# Antibody Fv variants against ribonuclease Sa

The target is guanyl-specific ribonuclease Sa: DVSGTVCLSALPPEATDTLNLIASDGPFPYSQDGVVFQNRESVLPTQSYGYYHEYTVITPGARTRGTRRIITGEATQEDYYTGDHYATFSLIDQTC

Starting Fv, with VH and VL each numbered sequentially: VH: EVQLVQSGAEVKKPGSSVKVSCKASGGTFSSYAISWVRQAPGQGLEWMGVILPGFGTTNYAQKFQGRVTITADESTSTAYMELSSLRSEDTAVYYCARSYYSPLSLAYWGQGTLVTVSS VL: NFMLTQPHSVSESPGKTVTISCTRSSGEIIGYDVQWYQQRPGSAPTTVIYEGFMRASGVPDRFSGSIDSSSNSASLTISGLKTEDEADYYCQSSEGKKIIVVFGGGTKLTVL

Computed backbone of the complex, before any changes:
């Protein structure tokens, strides 16, 4: 289940960078950015294959892609943030 | 708990076909990609292809294009791999493997099915 | 397409640490997720590491994965080696947009 809503301003600043890249359709830093997210654990609402896409939120200094992601859905303003590698999600409120 | 149970070992003659089944339990069957991987005796793992969730799209390794067909039956939660025009080089253990977060990670593996091709 | 190169074999004594490398021939390895599989003789592979460093459920923390961008390689490190760790280890990566999976050639780990 989604853990509620989080203000964009409360997330790492790299989350805003990722949202800007999503809006401009890249270029993205990792080849995995934009691939279909399967939602295997059904933590997000159940949707058809291809509804969700995942994008890396950069963790400064990390030697890997880290655990931070934004998952997009198809509805207006449907963007979720995870800091723990898909274990929990919060809906991003971009107005605060 | 995700489990993948494959059909039993087969002995086949050159020029024939084999169809291996992979029955999944646990979770929603059509929500996961299923890949097929083979391993010849004493050799490494070789990816053959995948059927994507929803089962409308398949992709095959170039080496097997034209000889392999991967299908799935949602009503029985079973995936199939059929390999035609068998040769002795096709003797191998054939595995099905089920995705996790992305369709190309192979998180859960079946027990394997030995297919022996001999005259 | 790309290749993943692993050493054919490695060996080390119980209690010690071993590292198995996996070098990607083209494209920056950090941009492509890397998985590691363990295969004991006569058994199906099992997942040890996914996405370069994440341990699969039930895998002891003495197994770890890492990425080295300068050598364009991934590594599986096993500390506190036990005789039960003797197995073949495969790295795997993919090209997600083209739906292509590639395995490394495998590394036989012998625990002496």
């Amino acid at each position: 289940d989604v853990s509620g809503t989080v203000c964009l301003s409360a997330l790492p600043p790299e989350a805003t960078d990722t949202l800007n890249l999503i809006a401009s359709d890249g270029p993205f830093p990792y080849s995995q950015d934009g691939v279909v997210f399967q939602n295997r654990e059904s933590v997000l609402p159940t949707q058809s294959y291809g509804y969700y896409h995942e994008y890396t939120v950069i963790t400064p200094g990390a030697r890997t892609r880290g655990t931070r992601r934004i998952i997009t859905g198809e509805a207006t303003q449907e963007d979720y943030y995870t800091g723990d590698h898909y274990a929990t999600f919060s809906l991003i409120d971009q107005t605060c | 708990e995700v489990q993948l149970v494959q059909s039993g070992a087969e002995v086949k003659k050159p020029g024939s076909s084999v169809k291996v089944s992979c029955k999944a339990s646990g979770g929603t069957f059509s929500s996961y990609a299923i890949s097929w991987v083979r391993q010849a005796p004493g050799q490494g793992l070789e990816w053959m292809g995948v059927i994507l969730p929803g089962f409308g799209t398949t992709n095959y390794a170039q080496k097997f294009q034209g000889r392999v067909t991967i299908t799935a039956d949602e009503s029985t939660s079973t995936a199939y791999m059929e390999l035609s025009s068998l040769r002795s080089e096709d003797t191998a253990v054939y595995y099905c493997a089920r995705s996790y977060y992305s369709p190309l990670s192979l998180a859960y593996w079946g027990q394997g099915t030995l297919v022996t091709v001999s005259s | 397409n790309f290749m993943l190169t692993q050493p054919h074999s490695v060996s080390e004594s119980p209690g010690k640490t071993v590292t198995i490398s996996c070098t990607r021939s083209s494209g920056e390895i950090i941009g492509y997720d890397v998985q590691w599989y363990q295969q004991r003789p006569g058994s199906a592979p099992t997942t040890v590491i996914y996405e370069g460093f994440m341990r699969a459920s039930g895998v002891p923390d003495r197994f770890s994965g890492s990425i080295d961008s300068s050598s364009n390689s991934a590594s599986l490190t096993i500390s506190g080696l036990k005789t039960e760790d003797e197995a073949d280890y495969y790295c795997q990566s993919s090209e997600g947009k083209k739906i292509i999976v590639v395995f490394g050639g495998g590394t036989k780990l012998t625990v002496l």

All structures and binding effects described here are computed, so however plausible, they remain predictions rather than measurements.

## VL D33T

The VL D33T mutant is a far poorer predicted binder than the starting design, which remains the incumbent. In CDR-L1, VL Asp33 forms a salt bridge with target Arg65 and lies against target Gln32, to which it hydrogen-bonds. Threonine is neutral and cannot form that salt bridge, and the mutant has no reliably modelled binding mode.

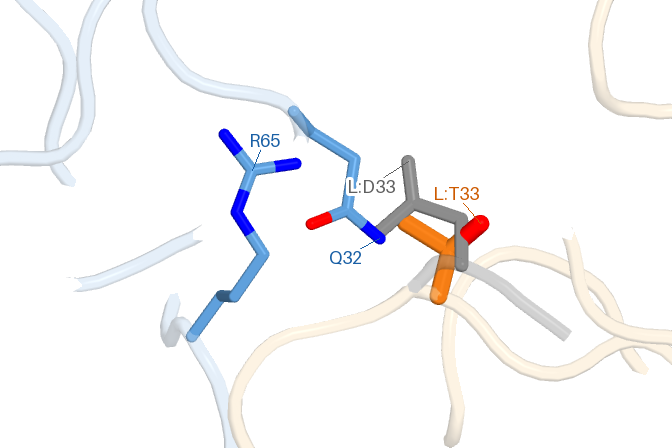
VL D33T beside target Gln32 and Arg65, with the old side chain in gray, the new one in orange and target residues in blue. Here and below, any dashes link polar atoms that lie close in one sampled model; a bond that most other predictions lack is treated as absent in the text.

## VL D33Y

VL D33Y also gives a much poorer predicted binder. A bulky, neutral ring replaces the small carboxylate that pairs with target Arg65. Lost charge and crowding are both possible causes, but the complex is too uncertain to assign contacts to the tyrosine.

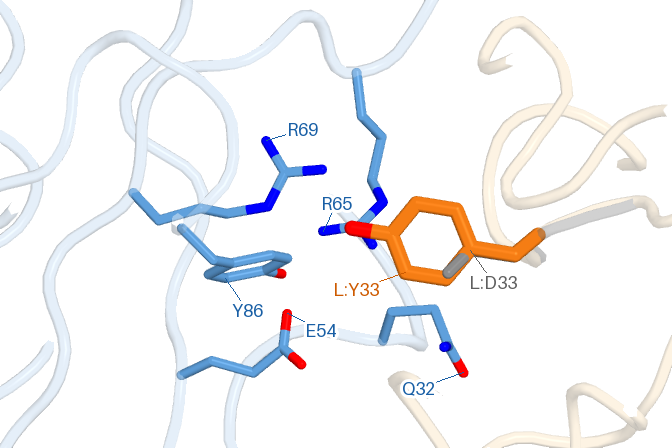
VL D33Y overlaid on the incumbent's pose, with target Gln32, Glu54, Arg65, Arg69 and Tyr86.

## VL D33N

With VL D33N, the Fv is again a far poorer predicted binder, and its placement is unresolved. Asparagine has nearly the shape of aspartate and can still hydrogen-bond, so this result points to the negative charge facing target Arg65 as the important feature.

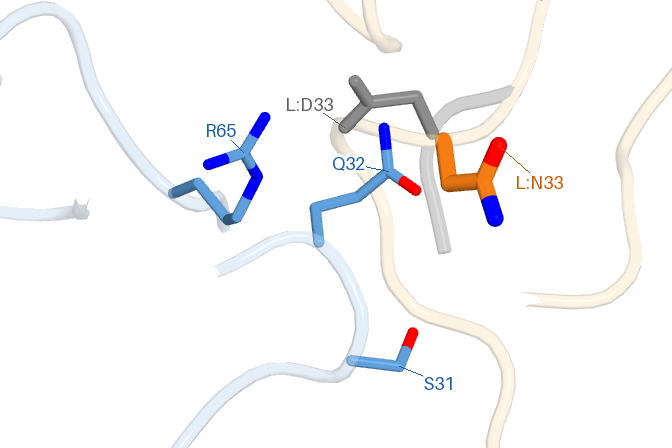
VL D33N overlaid on the incumbent's pose, with target Ser31, Gln32 and Arg65.

## VL E51L

VL E51L, in CDR-L2, produces a much poorer predicted binder. VL Glu51 forms salt bridges with target Arg65 and Arg69, and both touches and hydrogen-bonds to target His85. No dependable complex emerges with leucine, probably because a hydrocarbon side chain leaves this basic patch without a needed countercharge.

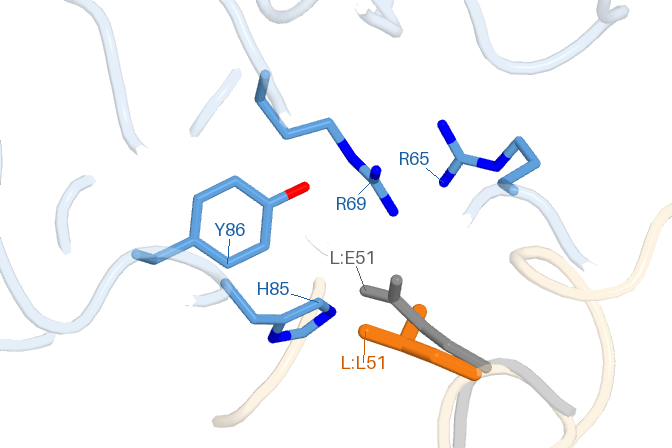
VL E51L superimposed on the incumbent's pose, with target Arg65, Arg69, His85 and Tyr86.

## VH Y32S

The VH Y32S mutant is a better predicted binder and becomes the incumbent. In CDR-H1, VH Tyr32 rests against target Arg40, whereas serine only grazes target Gln38 and Arg40. Nearby, the VH Ala33 backbone gains a hydrogen bond to target Gln38, and VH Tyr100 gains packing against target Glu41. Removing the ring may let these loops settle closer to the target.

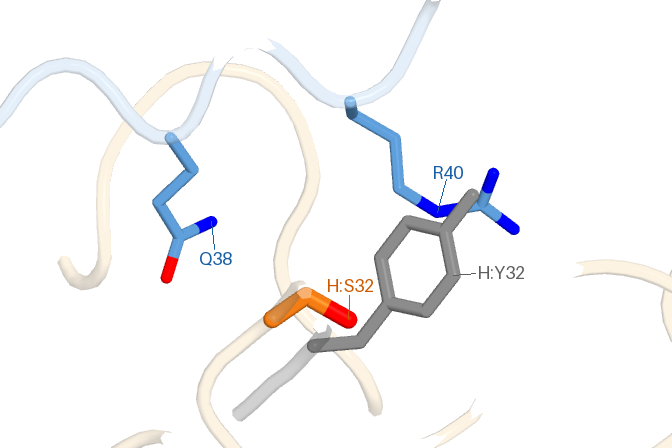
VH Y32S with target Gln38 and Arg40.

## VH R98W

VH R98W makes a far poorer predicted binder than the new incumbent. VH Arg98, at the base of CDR-H3, sits near target Arg40, so removing its charge might be expected to relieve repulsion. Instead, the mutant cannot be placed reliably. The contacts do not explain this, although the arginine may support the loop's shape.

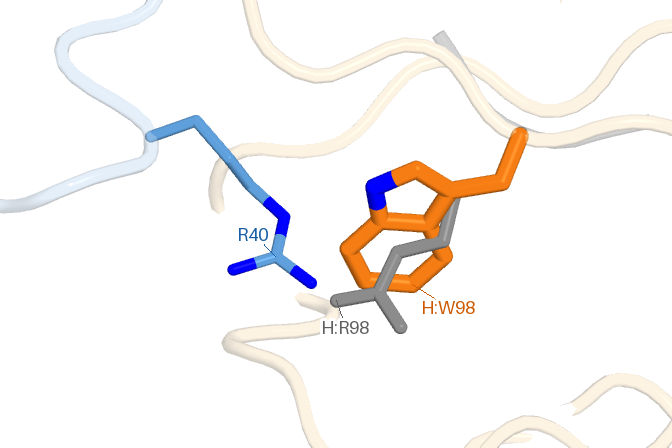
VH R98W superimposed on the incumbent's pose, with target Arg40.

## VH S31N/VL G31F

The double mutant VH S31N/VL G31F is a far better predicted binder, and both mutations are carried forward with VH Y32S. VH Ser31 only skims target Gln38 and Arg40, while the longer asparagine lies against Arg40 and hydrogen-bonds to it. In CDR-L1, VL Gly31 makes backbone hydrogen bonds with target Ser31 and Gln32. Phenylalanine keeps the backbone pairing with target Ser31 and adds a ring against target Pro29 and Tyr30, both suitable partners for an aromatic group.

Elsewhere, VH Phe55 gains contact with target Val36, Tyr49 and Gly50, while VH Leu52 and Pro53 leave target Tyr49 and VL Ile30 leaves target Arg63. Because the mutations arrive together, neither can be credited alone.

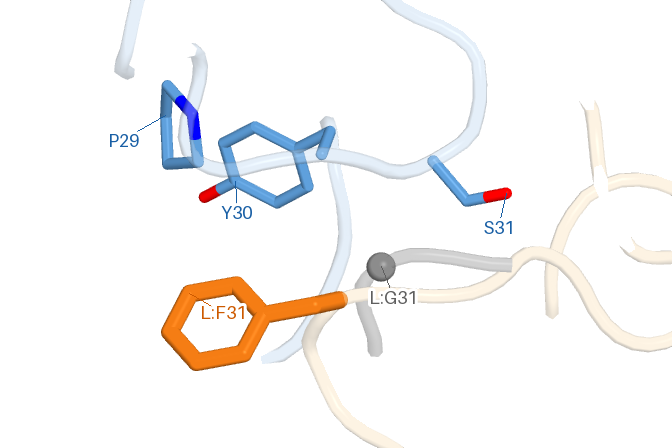
VL G31F with target Pro29, Tyr30 and Ser31.

## VL D33S

Against this incumbent, VL D33S is a much poorer predicted binder, with no trustworthy binding geometry. Serine is small and polar, so crowding is an unlikely cause. As with threonine, tyrosine and asparagine, the simplest explanation is loss of the salt bridge to target Arg65.

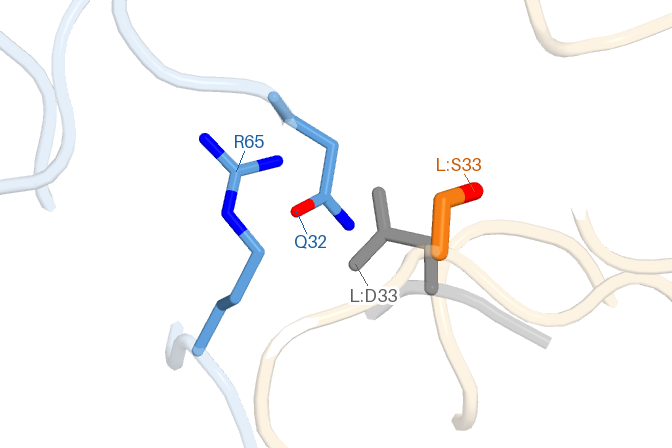
VL D33S with target Gln32 and Arg65.

## VH S99K/Y100N

VH S99K/Y100N, in CDR-H3, yields a far poorer predicted binder. In the incumbent, VH Ser99 and the VH Tyr100 backbone hydrogen-bond to target Gln38. The tyrosine also lies along target Arg40 and Glu41 and hydrogen-bonds to the latter. The mutant's interface is uncertain, and the added charge, the lost ring or both could be responsible.

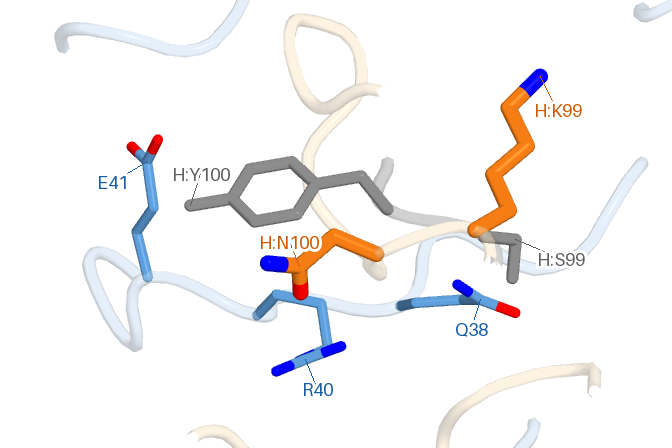
VH S99K/Y100N overlaid on the incumbent's pose, with target Gln38, Arg40 and Glu41.

## VH S99K

VH S99K alone is also a far poorer predicted binder, again without a well-defined complex. A long, charged lysine probably cannot reproduce serine's close hydrogen bond to target Gln38. This mutation is sufficient for a large loss, which leaves the separate effect of VH Y100N unknown.

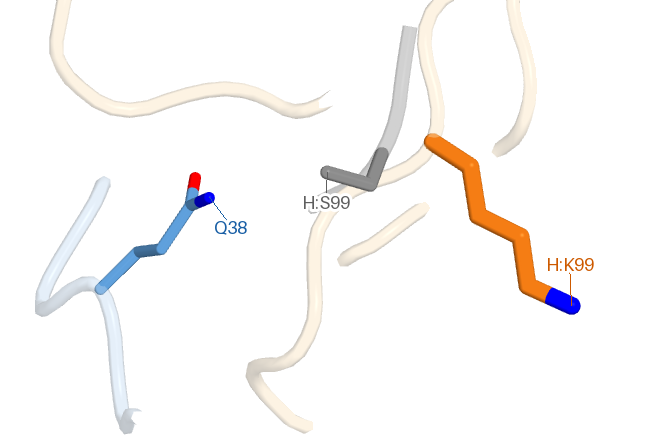
VH S99K with target Gln38.

## VL F31V

VL F31V results in a much poorer predicted binder. Valine keeps the backbone pairing with target Ser31 and touches target Tyr30 and Ser31, but does not reach Pro29. VH Pro103 and Leu104 also lose contact with target Val36 and Val35, respectively. The aromatic ring appears to provide a fit that a smaller, branched hydrophobic group cannot.

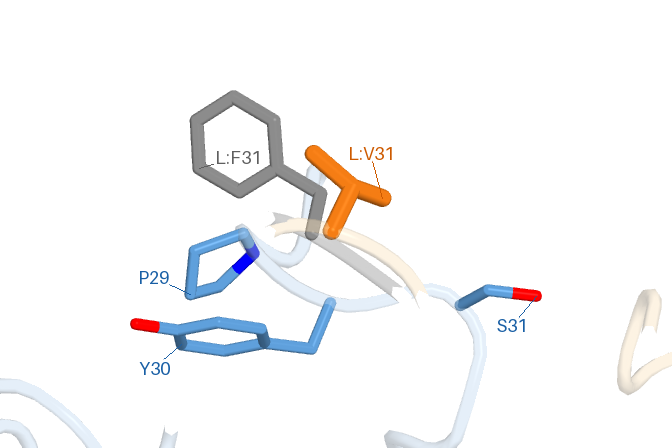
VL F31V with target Pro29, Tyr30 and Ser31.

## VH S102D

The CDR-H3 mutant VH S102D is a far poorer predicted binder. Serine makes only glancing contact with target Val35, Val36, Gln38 and Glu54, whereas aspartate hydrogen-bonds to target Gln32. VH Ser32 replaces VH Asn31 in hydrogen bonding to target Arg40, VH Leu52 gains target Tyr49, and VH Phe55 loses target Val36 and Gly50. The cost of placing a carboxylate near valines and a glutamate may outweigh the new bond.

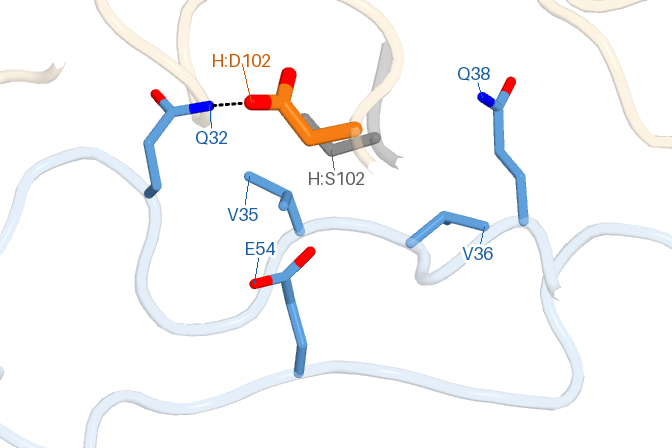
VH S102D with target Gln32, Val35, Val36, Gln38 and Glu54.

## VH N31S/P103L

Combining mutations as VH N31S/P103L gives a much poorer predicted binder. The return to serine gives up the hydrogen bond and packing at target Arg40. In CDR-H3, leucine retains proline's contact with target Gln38 but not Val36. VH Phe55 loses target Val36 and Gly50, and VH Tyr101 loses target Phe37, although VH Pro53 regains target Tyr49. The loss cannot be assigned to either mutation.

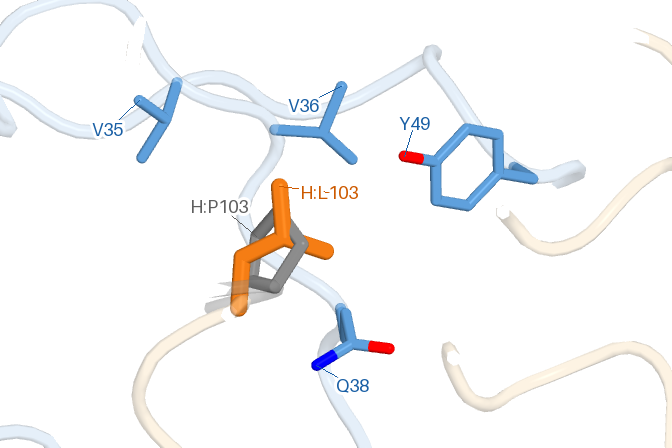
VH P103L with target Val35, Val36, Gln38 and Tyr49.

## VH R98K

VH R98K is a far poorer predicted binder, with no settled position on the target. Lysine preserves the positive charge near target Arg40, whereas tryptophan removes it, and both fare badly. This suggests a structural need for arginine's shape or hydrogen bonding, which the target contacts do not reveal.

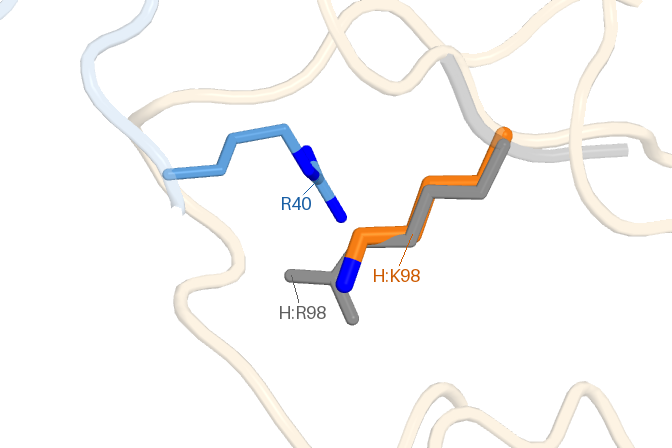
VH R98K with target Arg40.

## VL Y50L

The framework mutation VL Y50L makes the Fv a much poorer predicted binder. Tyrosine sits against target His85, while leucine has no persistent target contact. VH Asn31 loses its hydrogen bond to target Arg40, and VH Phe55 leaves target Val36 and Tyr49. New contacts from VH Pro53 to target Tyr49 and VL Phe53 to target Thr67 apparently do not compensate. The histidine seems to favor an aromatic neighbor.

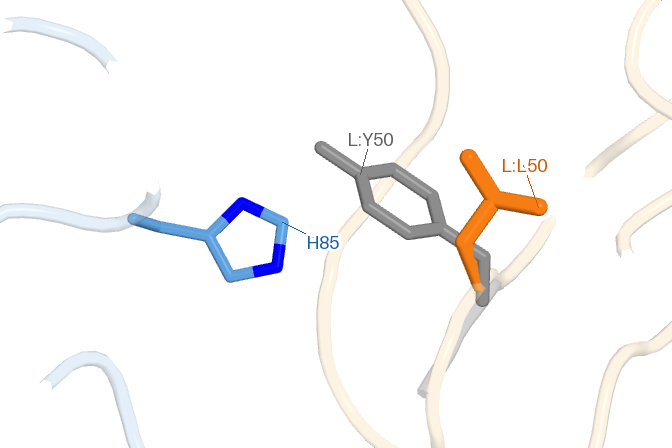
VL Y50L with target His85.

## VH N31E/L104S

VH N31E/L104S is a far poorer predicted binder and cannot be positioned with confidence. Glutamate could in principle pair with target Arg40, the partner of VH Asn31. Serine, however, removes the CDR-H3 leucine that covers target Gln32 and Val35. Lost hydrophobic packing is a plausible cause, but neither mutation is tested alone.

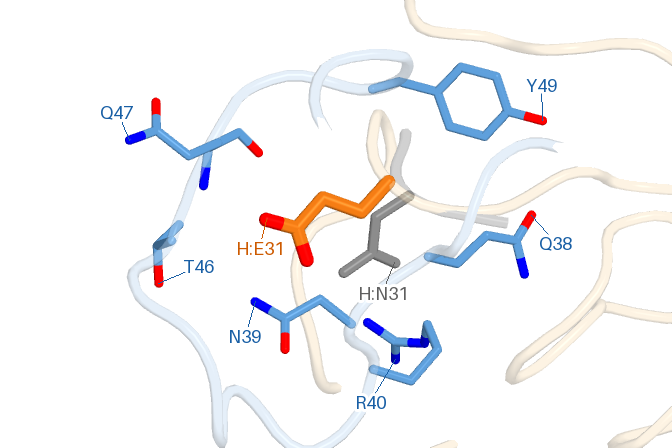
VH N31E with target Gln38, Asn39, Arg40, Thr46, Gln47 and Tyr49.

## VH S30T

VH S30T is a roughly equivalent predicted binder, so the incumbent stays. Either residue at this CDR-H1 position merely brushes target Tyr49, consistent with a tolerant site at the interface edge. The hydrogen bond from VH Asn31 to target Arg40 disappears, suggesting that this bond is not decisive by itself.

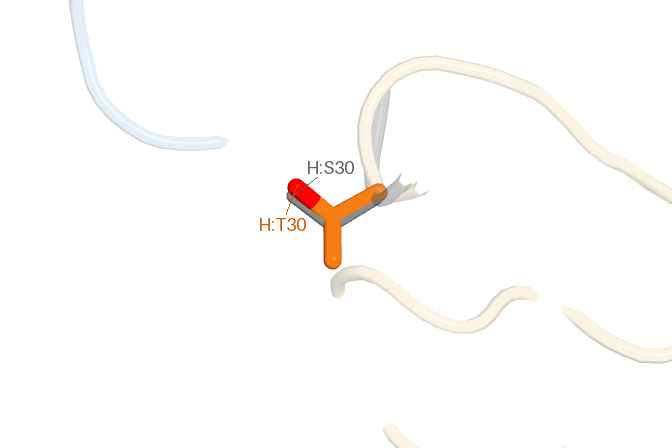
VH S30T, with no target residue near enough to be drawn.

## VL F53D

With VL F53D, the Fv is a better predicted binder and replaces the incumbent. In CDR-L2, phenylalanine contacts target Thr64 and Gly66, while aspartate keeps only Thr64, so the contacts do not explain the gain. An acidic group may suit the positive surroundings of target Arg65 and Arg69, though no new salt bridge is modelled.

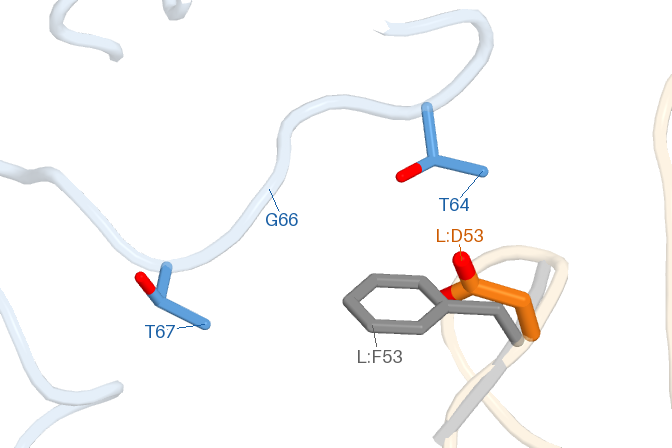
VL F53D with target Thr64, Gly66 and Thr67.

## VH S31N/Y32S with VL G31F/F53D

The best design overall carries VH S31N/Y32S and VL G31F/F53D. It is a far better predicted binder than the starting Fv, and its interface is modelled with confidence.

Its sequence is: VH: EVQLVQSGAEVKKPGSSVKVSCKASGGTFSNSAISWVRQAPGQGLEWMGVILPGFGTTNYAQKFQGRVTITADESTSTAYMELSSLRSEDTAVYYCARSYYSPLSLAYWGQGTLVTVSS VL: NFMLTQPHSVSESPGKTVTISCTRSSGEIIFYDVQWYQQRPGSAPTTVIYEGDMRASGVPDRFSGSIDSSSNSASLTISGLKTEDEADYYCQSSEGKKIIVVFGGGTKLTVL

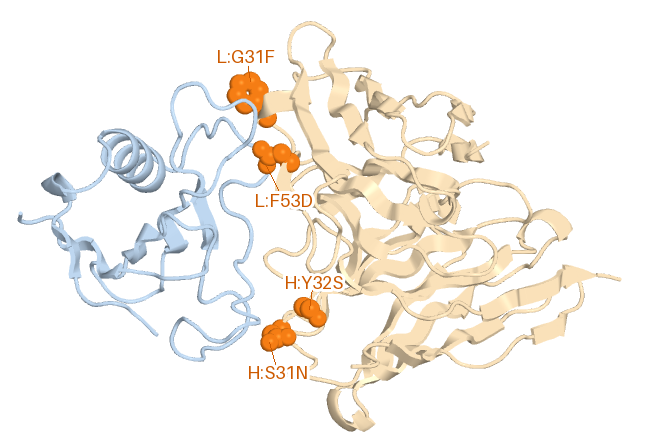
The whole final complex, with the target in pale blue, the binder in pale orange and side chains that differ from the start as orange spheres.

On VL, the predictions favor acidic side chains facing target Arg65 and Arg69, with VL Asp33 and Glu51 supplying the salt bridges and aspartate preferred over phenylalanine at VL position 53. They also favor aromatic rings at VL Phe31, against target Pro29 and Tyr30, and at VL Tyr50, against target His85.

On VH, they favor compact polar residues around target Gln38 and Arg40: VH Ser32, Ser99 and, less certainly, Asn31. The modelled interface also rests on the rings of VH Tyr100, at target Arg40 and Glu41, and VH Tyr101, at target Phe37, His85 and Tyr86. VH Phe55, Pro103 and Leu104 provide nonpolar cover around target Val35 and Val36, although none of these packing residues is tested in isolation.

The predictions argue against neutralizing VL Asp33 or Glu51, exchanging the rings at VL positions 31 and 50 for smaller aliphatic groups, and placing lysine at VH position 99 or aspartate at VH position 102. They also favor keeping VH Arg98, despite the like charge of target Arg40 nearby.